The surface this antibody Fv covers on dynein light chain from chickpea (Cicer arietinum) is mostly helical, mixing charged and hydrophobic side chains beside a proline-rich loop. All structures and binding effects here are computed predictions, and none has been measured.

The target sequence is: MTKTKRKKNASEDPTENPISMSPPPPSSPQRPSDPPKKIIIINADMGRDMQWEAFDISVTVFEHFSEDRTIAEEIKSEFDRIYGPTWHCIVGRNFGSFVTHKPNHFVYFYLERKAVLLFKYG

The starting Fv is: VH: QVQLKQSGPGLVQPSQSLSITCTVSGFSLSSYHVHWVRQSPGKGLEWLGVIGAYGLTLYNTPFTSRLSINKDNSKSQVFFKMNSLQSNDTAIYYCARDGDSPGQGFAYWGQGTLVTVSA VL: DILLTQSPVILSVSPGERVSFSCRASQSIDNKLHWYQQRTNGSPRLLIKYATTLESGIPSRFSGSGSGTDFTLSINSVESEDIADYYCQQGFDRPYTFGAGTKLELK

Predicted structure:
Amino acid sequence: MTKTKRKKNASEDPTENPISMSPPPPSSPQRPSDPPKKIIIINADMGRDMQWEAFDISVTVFEHFSEDRTIAEEIKSEFDRIYGPTWHCIVGRNFGSFVTHKPNHFVYFYLERKAVLLFKYG
Amino acid sequence: QVQLKQSGPGLVQPSQSLSITCTVSGFSLSSYHVHWVRQSPGKGLEWLGVIGAYGLTLYNTPFTSRLSINKDNSKSQVFFKMNSLQSNDTAIYYCARDGDSPGQGFAYWGQGTLVTVSA
Amino acid sequence: DILLTQSPVILSVSPGERVSFSCRASQSIDNKLHWYQQRTNGSPRLLIKYATTLESGIPSRFSGSGSGTDFTLSINSVESEDIADYYCQQGFDRPYTFGAGTKLELK
């Protein structure tokens, strides 16, 4: 059964979304269930521990690499190692996406100003 | 053989800082998360936070302002520091590691460090 | 935070009896529940992961069942070394939380 599908994300187009991309400052201490401050979850079908793993890996990979393809490859490779193949990762600023994914194995989030799409299928 | 060995003080004065070192063997800190859990008569077992394999930290909400977890992968050491201790912080403090994958429960535990905060 | 309610507080049984420990979650946690044993002066010891999977090295007399909100740990024939406190822990969402525990004692 095909699971969660993602609509095109138009919020990254400055002409279609003039609203600030920065999250507001939290009014209270950040909860442990909240993502790191740099990360904005757009859509998820994934357990919270696995999401946190994706965030932990992504923050580190972004610190060490700047090329989007290399970042995507490193995140995908680490998820294959930890959770078994086959994961797919797409990193970039302005893209639409529509994918089929295994249930509970999909996350789409921004890290700073880049979108990260990570899902398992195959 | 996976082991976690803890150090640190046994008696702490009110408002002082607690520091515990968890020294690990049999695995790499770059590959596994290390969690901190305490056990007190009043609140039982209480998850305090985690430092991830890649260094990201996450703290339980009541502790965000006074807890700091750091590590040195090359020394196989995790450092737990909590400031401004009060008497209700008296507890046994544990470091713990997940099983083979994150979220499989805490398969390995340190021996615990009893911390007593005098009244 | 997800509340885990363990019952009963104390179980008193004779050696060889079957015993069951209950853990109820305040919301569905799928199968993300783990069980621990803690003997006097010892650290917690993982028994069951993901509600039903026996951890390596744990005797086969231990088993777990349940999903969603209601979970059970069972010992099919209690032995004297099973005298301990037993805790459930949810790994579904952070902060991770534990039940208050059930003490197993022999009559």

Numbering is sequential along each chain, with no antibody scheme applied. Binder residues carry VH or VL, and unprefixed residues are the target's. At the start, CDR-H2 lies against Trp52, Asp56 and Thr60, CDR-L3 meets Arg48 and Asp49, and CDR-H3 reaches Ile82. Each trial modifies the current lead, the best design so far, and is compared with it.

In the event of VH L58E, the first trial, affinity for the target will probably increase. VH Leu58, in CDR-H2, rests against Pro32 and Trp52. Glutamate still packs on Trp52, but also hydrogen bonds to it and forms a salt bridge with Arg48. The pose shifts, and VL Arg94 lets go of Pro32 and Ser33. A carboxylate serving both an arginine and a tryptophan seems worth that loss, and this variant becomes the current lead.

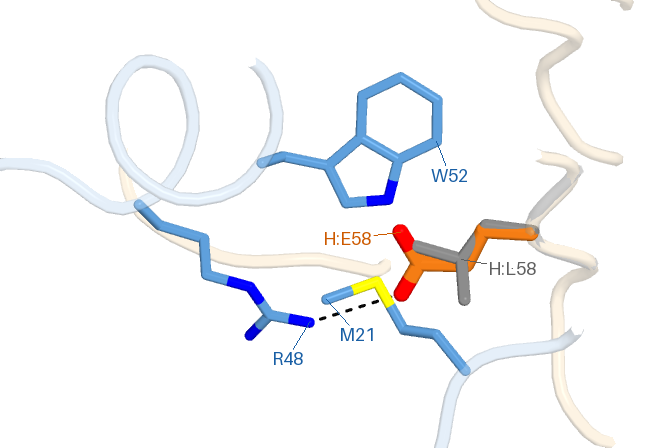
VH L58E near Met21, Arg48 and Trp52, with the old side chain overlaid in gray, the new one in orange and target residues in blue. These views use one predicted model apiece and draw its polar contacts as dashes; some don't hold up in repeat predictions, and the text doesn't count them.

Here's what VH E58M is predicted to do to this binder: it lowers affinity sharply. Methionine keeps the packing on Trp52 but gives up the salt bridge and hydrogen bond. New contacts from CDR-L3 to Arg48 and Asp49 don't compensate, which suggests that the value of VH Glu58 lies in its polar end.

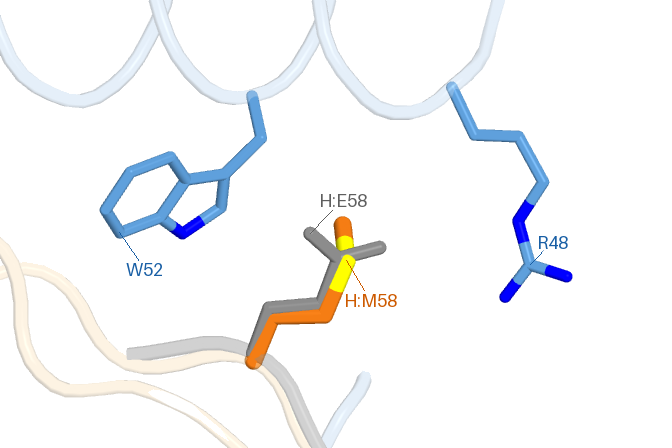
VH E58M beside Arg48 and Trp52, with the old binder overlaid on the new pose.

The interaction between the target and the variant carrying VH G52Y, VH L56R and VL G91I is expected to suffer badly. In the lead, both glycines only graze the target, while VH Leu56 nestles among Pro23, Trp52, Phe55 and Asp56. The variant cannot be placed with confidence, so there are no new contacts to read. Crowding is plausible, as is an arginine in hydrophobic surroundings, but no single substitution can be blamed.

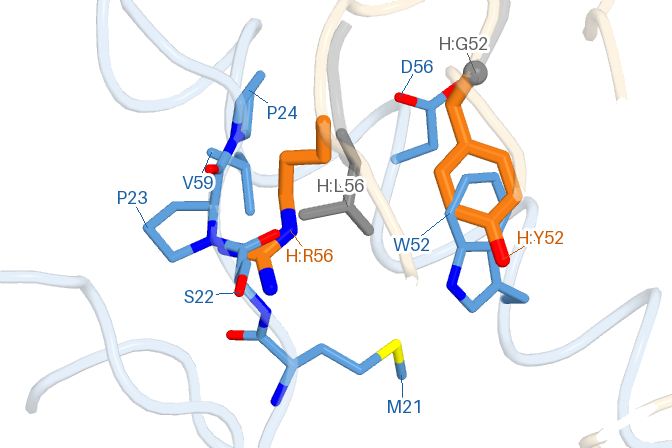
VH L56R and G52Y laid onto the earlier pose, near Pro23, Trp52 and Asp56.

If the binder undergoes VL G91D, R94S and Y96M together, its complex with the target is predicted to form less readily. VL Asp91 gains backbone hydrogen bonds at Arg48 and Asp49. However, VL Ser94 loses the arginine's salt bridge to Asp49 and packing on Trp52, and VL Met96 loses the tyrosine's hydrogen bond to Asp49. VH His33 and VH His35 now bond to Asp49, while CDR-H2 drops backbone bonds to Asp56 and Thr60. Removing a positive charge and adding a negative one beside an aspartate may be part of the cost.

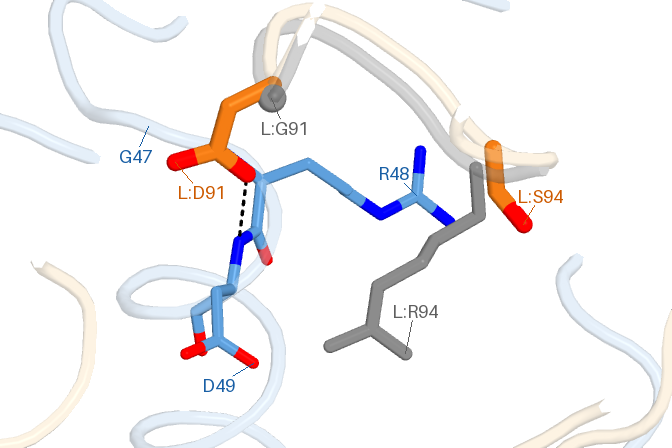
VL G91D and R94S near Gly47, Arg48 and Asp49, with the old binder overlaid.

What happens to predicted binding with VH L56F is that it goes down steeply. The leucine fits against Pro23, Trp52 and Phe55 while its backbone bonds to Asp56, and with phenylalanine no reliable pose emerges. Both side chains are hydrophobic, so I suspect shape: a rigid ring may not fit where a branched chain does.

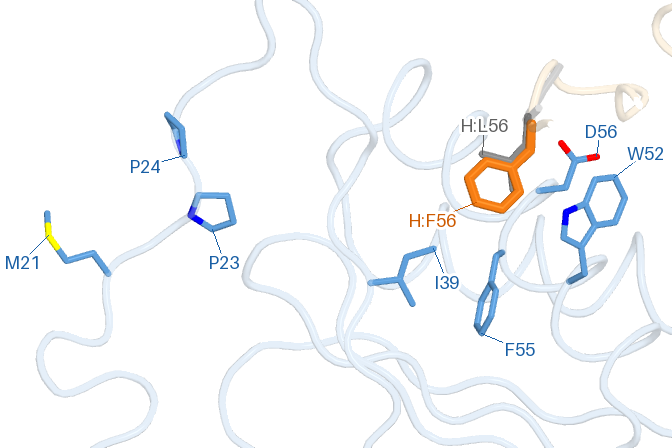
VH L56F among Pro23, Trp52, Phe55 and Asp56.

With VH G55Y, VH L56H and VL R94F, the binder likely ranks far below the current lead. VH Tyr55 reaches Gln30, but positions 55 and 56 of VH both lose their backbone bonds to Asp56, and the histidine retains only Trp52 of the leucine's partners. VL Phe94 lies against Arg48, Asp49 and Trp52 without the arginine's salt bridge. VH Tyr54 also loses its bonds to Thr60 and Glu78. Several anchors weaken at once, so the blame can't be divided.

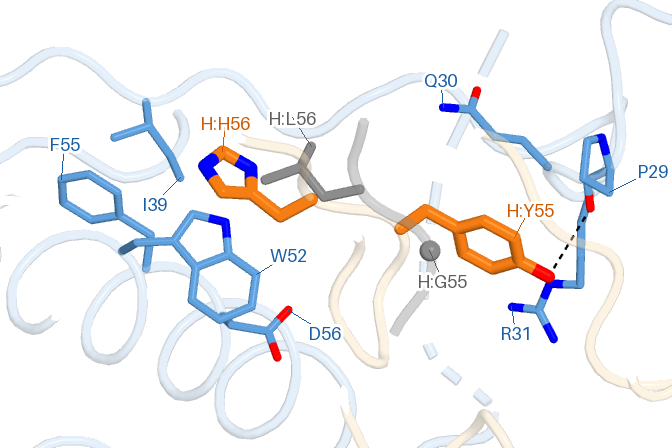
VH L56H and G55Y with Gln30, Trp52, Phe55 and Asp56.

In the event of VL Y96F, affinity will probably decrease. This CDR-L3 substitution removes only the hydroxyl that hydrogen bonds to Asp49, and the remaining ring hardly reaches that residue. VL Asp93 gains some packing on Arg48, but the simplest inference is that Asp49 needs its donor.

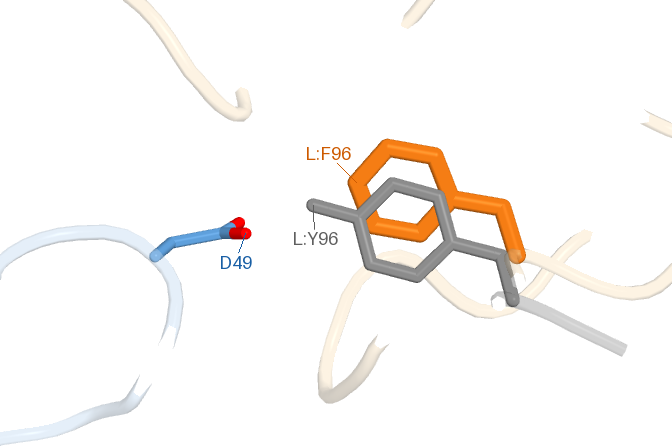
VL Y96F next to Asp49.

Here's what VH E58T does in the prediction: it lowers affinity a great deal. Threonine touches Pro32 and makes none of glutamate's contacts with Arg48 or Trp52. As the pose shifts, VH His33 and VH Val50 also come off Trp52. Polarity alone seems insufficient here, where glutamate supplies both reach and charge. The lead still carries only VH L58E.

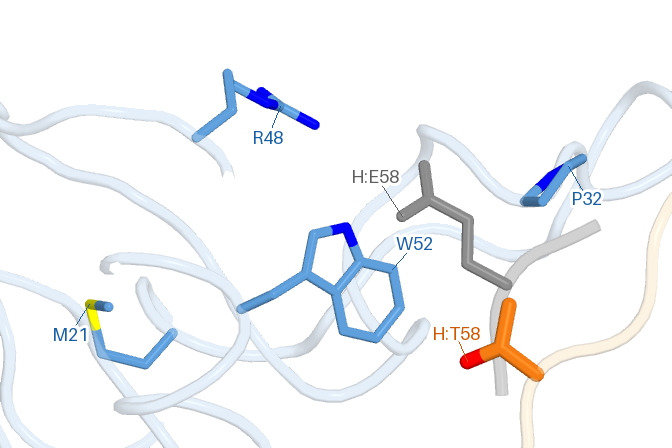
VH E58T with Pro32, Arg48 and Trp52.

The modelled interaction between the target and the VL G91N variant benefits. Glycine only brushes Asp49, whereas asparagine hydrogen bonds to it. With a shift in pose, VH Pro102 also packs on Ile82 and VL Asp93 on Arg48. An amide can donate to a carboxylate without bringing negative charge, which may distinguish it from the aspartate and isoleucine tried here, though those came with other substitutions. VL Asn91 joins the current lead.

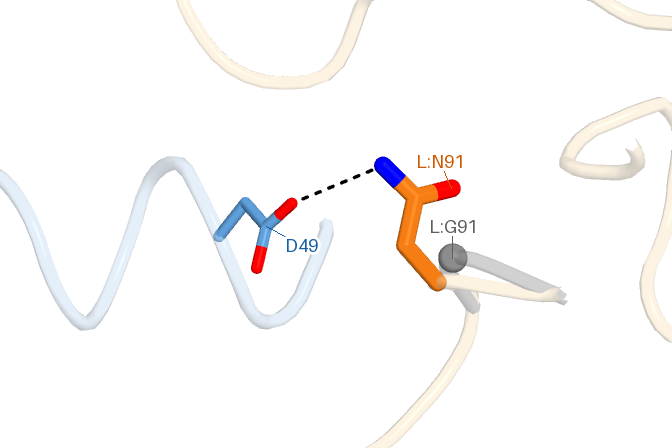
VL G91N beside Asp49, with the old binder overlaid.

If the binder undergoes VH H33N, VH S101I and VL F92R, its complex is expected to form more readily. In CDR-H1, VH Asn33 keeps the histidine's hydrogen bond to Glu53 but not its packing on Trp52. In CDR-H3, VH Ile101 packs on Tyr83, where serine made no lasting contact. VL Arg92, like the phenylalanine before it, only skims Arg48. Elsewhere, VH Pro102 settles against Glu53, VH Asp98 comes close to that same negative charge, and VL Asp93 loses its salt bridge to Arg48. The new hydrophobic contact is a tempting explanation, but the credit belongs to the set, and all three carry forward.

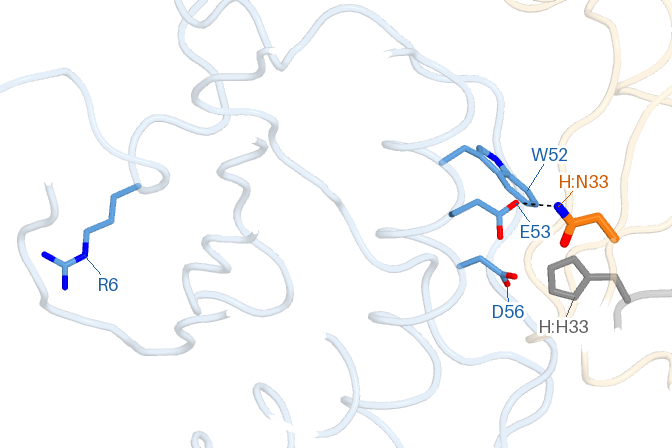
VH H33N with Trp52, Glu53 and Asp56.

What happens to binding with VH L56Y is that it probably goes down. Tyrosine keeps Trp52, Phe55 and the backbone bond to Asp56, but trades Pro23 for Val59, and the binder adopts a different pose. Along with the phenylalanine result, this suggests the site accommodates leucine more easily than an aromatic ring.

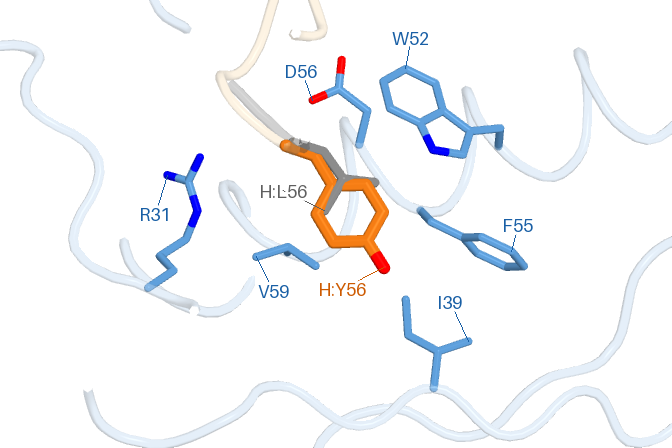
VH L56Y near Trp52, Phe55, Asp56 and Val59, with the old binder overlaid.

With VH Y54R, the binder likely ranks below the current lead. VH Tyr54 lies across Asp56, Ile57, Thr60 and Glu78, and hydrogen bonds to Glu78. Arginine preserves the packing and backbone bonds and makes a salt bridge to Glu78, but it also approaches Arg81. Repulsion there may outweigh the new charge pair, whereas neutral tyrosine bonds to the acid without that penalty.

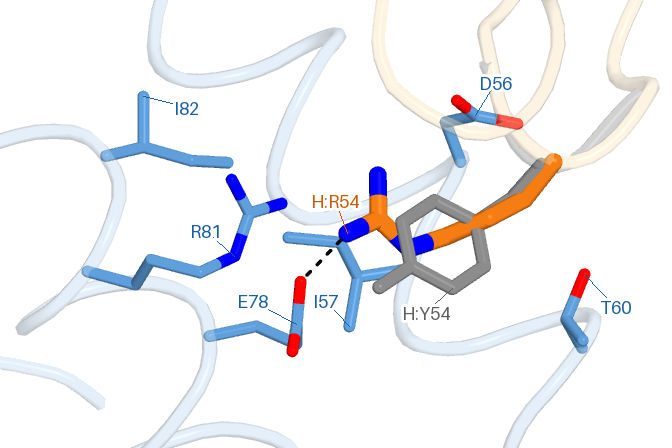
VH Y54R with Asp56, Thr60, Glu78 and Arg81, with the old binder overlaid.

In the event of VH G55Y on its own, affinity will probably stay about where it is. The backbone bond to Asp56 survives, and the ring adds contact with Pro25 to no evident advantage. This position apparently has room for bulk, hinting that the earlier triple containing it suffered for other reasons, although the lead has since changed. VH Gly55 stays.

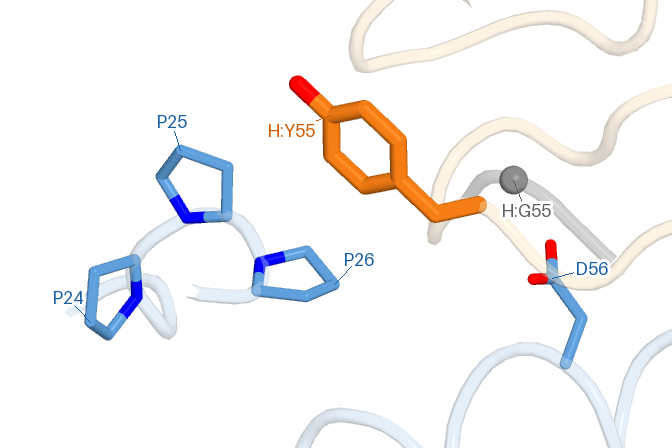
VH G55Y near Pro24, Pro25, Pro26 and Asp56.

Here's what VL R94K is expected to do: it lowers affinity. Arginine forms a salt bridge with Asp49 and packs on Trp52. Lysine, in a different pose, loses the bridge and scarcely meets Trp52. Charge alone is apparently not enough, and arginine's reach and flat guanidinium group may be what lets it serve both partners.

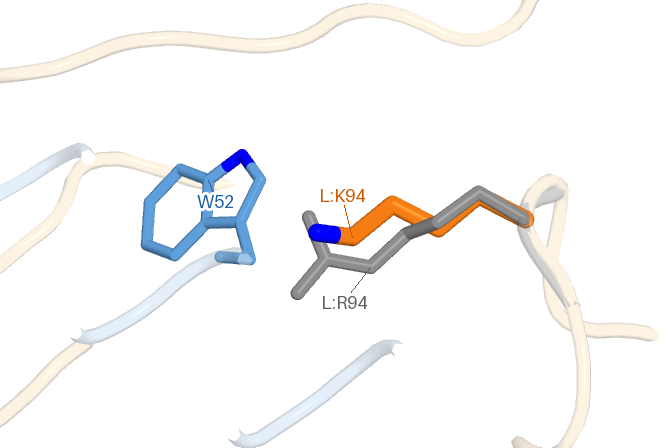
VL R94K beside Trp52, with the old binder overlaid.

The predicted interaction between the target and the VH I101L variant is essentially unaffected. Leucine packs on Lys8 and Ile82 in place of Tyr83. VL Asp93 regains its salt bridge and VH Asp98 moves away from Glu53, but VH Pro102 leaves Ile82. These changes seem to cancel, suggesting that either aliphatic shape will do. The lead keeps isoleucine.

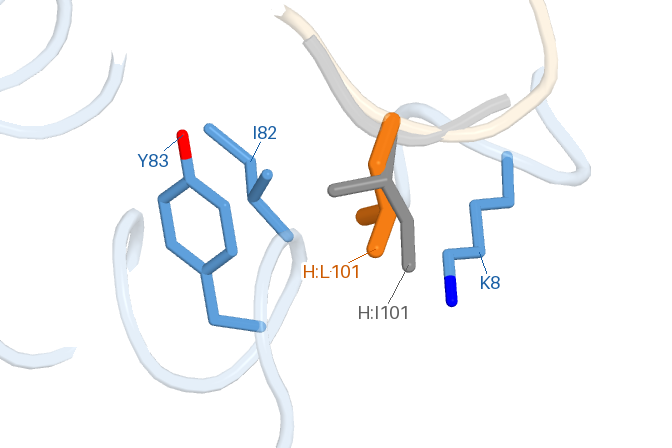
VH I101L with Lys8, Ile82 and Tyr83, with the old binder overlaid.

If the binder undergoes VH A53V, Y54L and Y59G, its complex is predicted to form far less readily. In the lead, VH Ala53 bonds to Asp56 through its backbone, VH Tyr54 spans Asp56 to Glu78, and VH Tyr59 lightly touches Ser22. The variant yields no trustworthy pose. Leucine cannot replace the tyrosine's bond to Glu78, but the three substitutions may also distort CDR-H2 together.

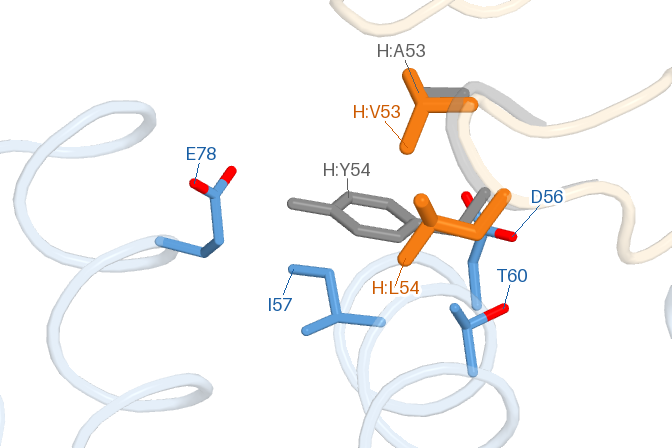
VH Y54L and A53V laid onto the earlier pose, near Asp56, Ile57, Thr60 and Glu78.

What happens to computed binding with VH A53E, Y54A and P102S is that it drops sharply. VH Glu53 puts a negative charge beside Asp56, and VH Ala54 abandons Ile57, Thr60 and Glu78, touching Val59 instead. VH Ser102 bonds to Asp49 and Glu53 but gives up the proline's packing on Ile82 and Tyr83. Two CDR-H2 backbone bonds to Asp56 also disappear, as does the bond from VH Asn33 to Glu53. Repulsion and lost packing could both contribute.

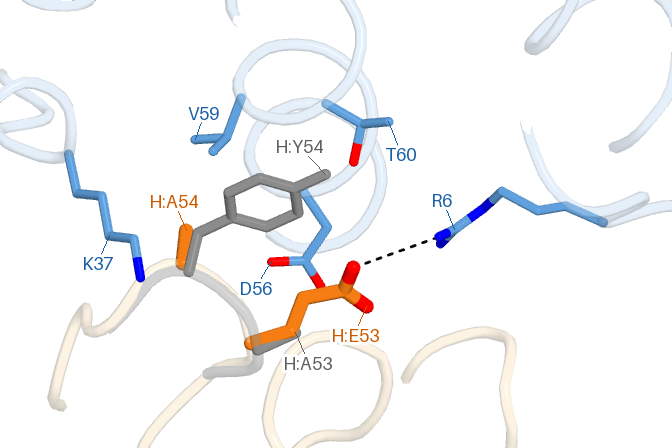
VH Y54A and A53E near Asp56, Val59 and Thr60, with the old binder overlaid.

The best design overall combines VH H33N, L58E and S101I with VL G91N and F92R. It is predicted to bind far better than the starting Fv, and its interface is modelled with confidence.

Its sequence is: VH: QVQLKQSGPGLVQPSQSLSITCTVSGFSLSSYNVHWVRQSPGKGLEWLGVIGAYGLTEYNTPFTSRLSINKDNSKSQVFFKMNSLQSNDTAIYYCARDGDIPGQGFAYWGQGTLVTVSA VL: DILLTQSPVILSVSPGERVSFSCRASQSIDNKLHWYQQRTNGSPRLLIKYATTLESGIPSRFSGSGSGTDFTLSINSVESEDIADYYCQQNRDRPYTFGAGTKLELK

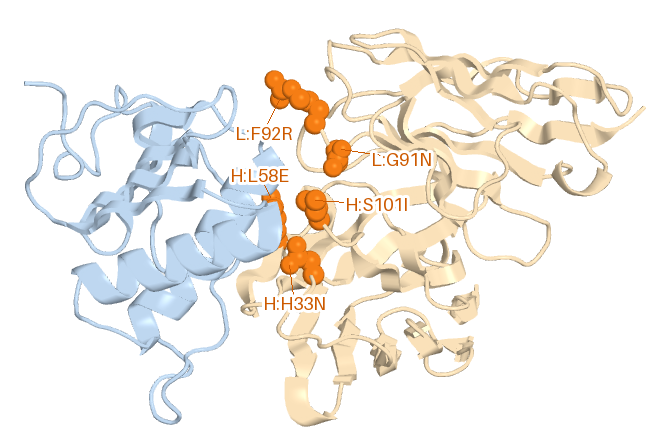
The whole final complex, with the target in pale blue, the binder in pale orange and side chains that differ from the start as orange spheres.

For this target, the predictions favor a CDR-H2 whose backbone, from VH Ala53 to VH Leu56, hydrogen bonds to Asp56. Its preferred side chains are tyrosine at VH 54 for Ile57, Thr60 and Glu78, leucine at VH 56 for Pro23, Trp52 and Phe55, and glutamate at VH 58 for Arg48 and Trp52. Asp49 is best served by donors from CDR-L3: VL Asn91, VL Arg94 and VL Tyr96. The favored design also bonds to Glu53 through VH Asn33 and covers Ile82 and Tyr83 with VH Pro102 and an aliphatic residue at VH 101, though those positions are less cleanly tested. VH 55 appears to tolerate bulk without rewarding it.

The predictions disfavor aromatic rings at VH 56, uncharged residues at VH 58, arginine at VH 54 near Arg81, lysine at VL 94 and loss of the hydroxyl at VL 96. More tentatively, since the evidence comes from combined substitutions, they argue against new acidic side chains beside Asp49 or Asp56.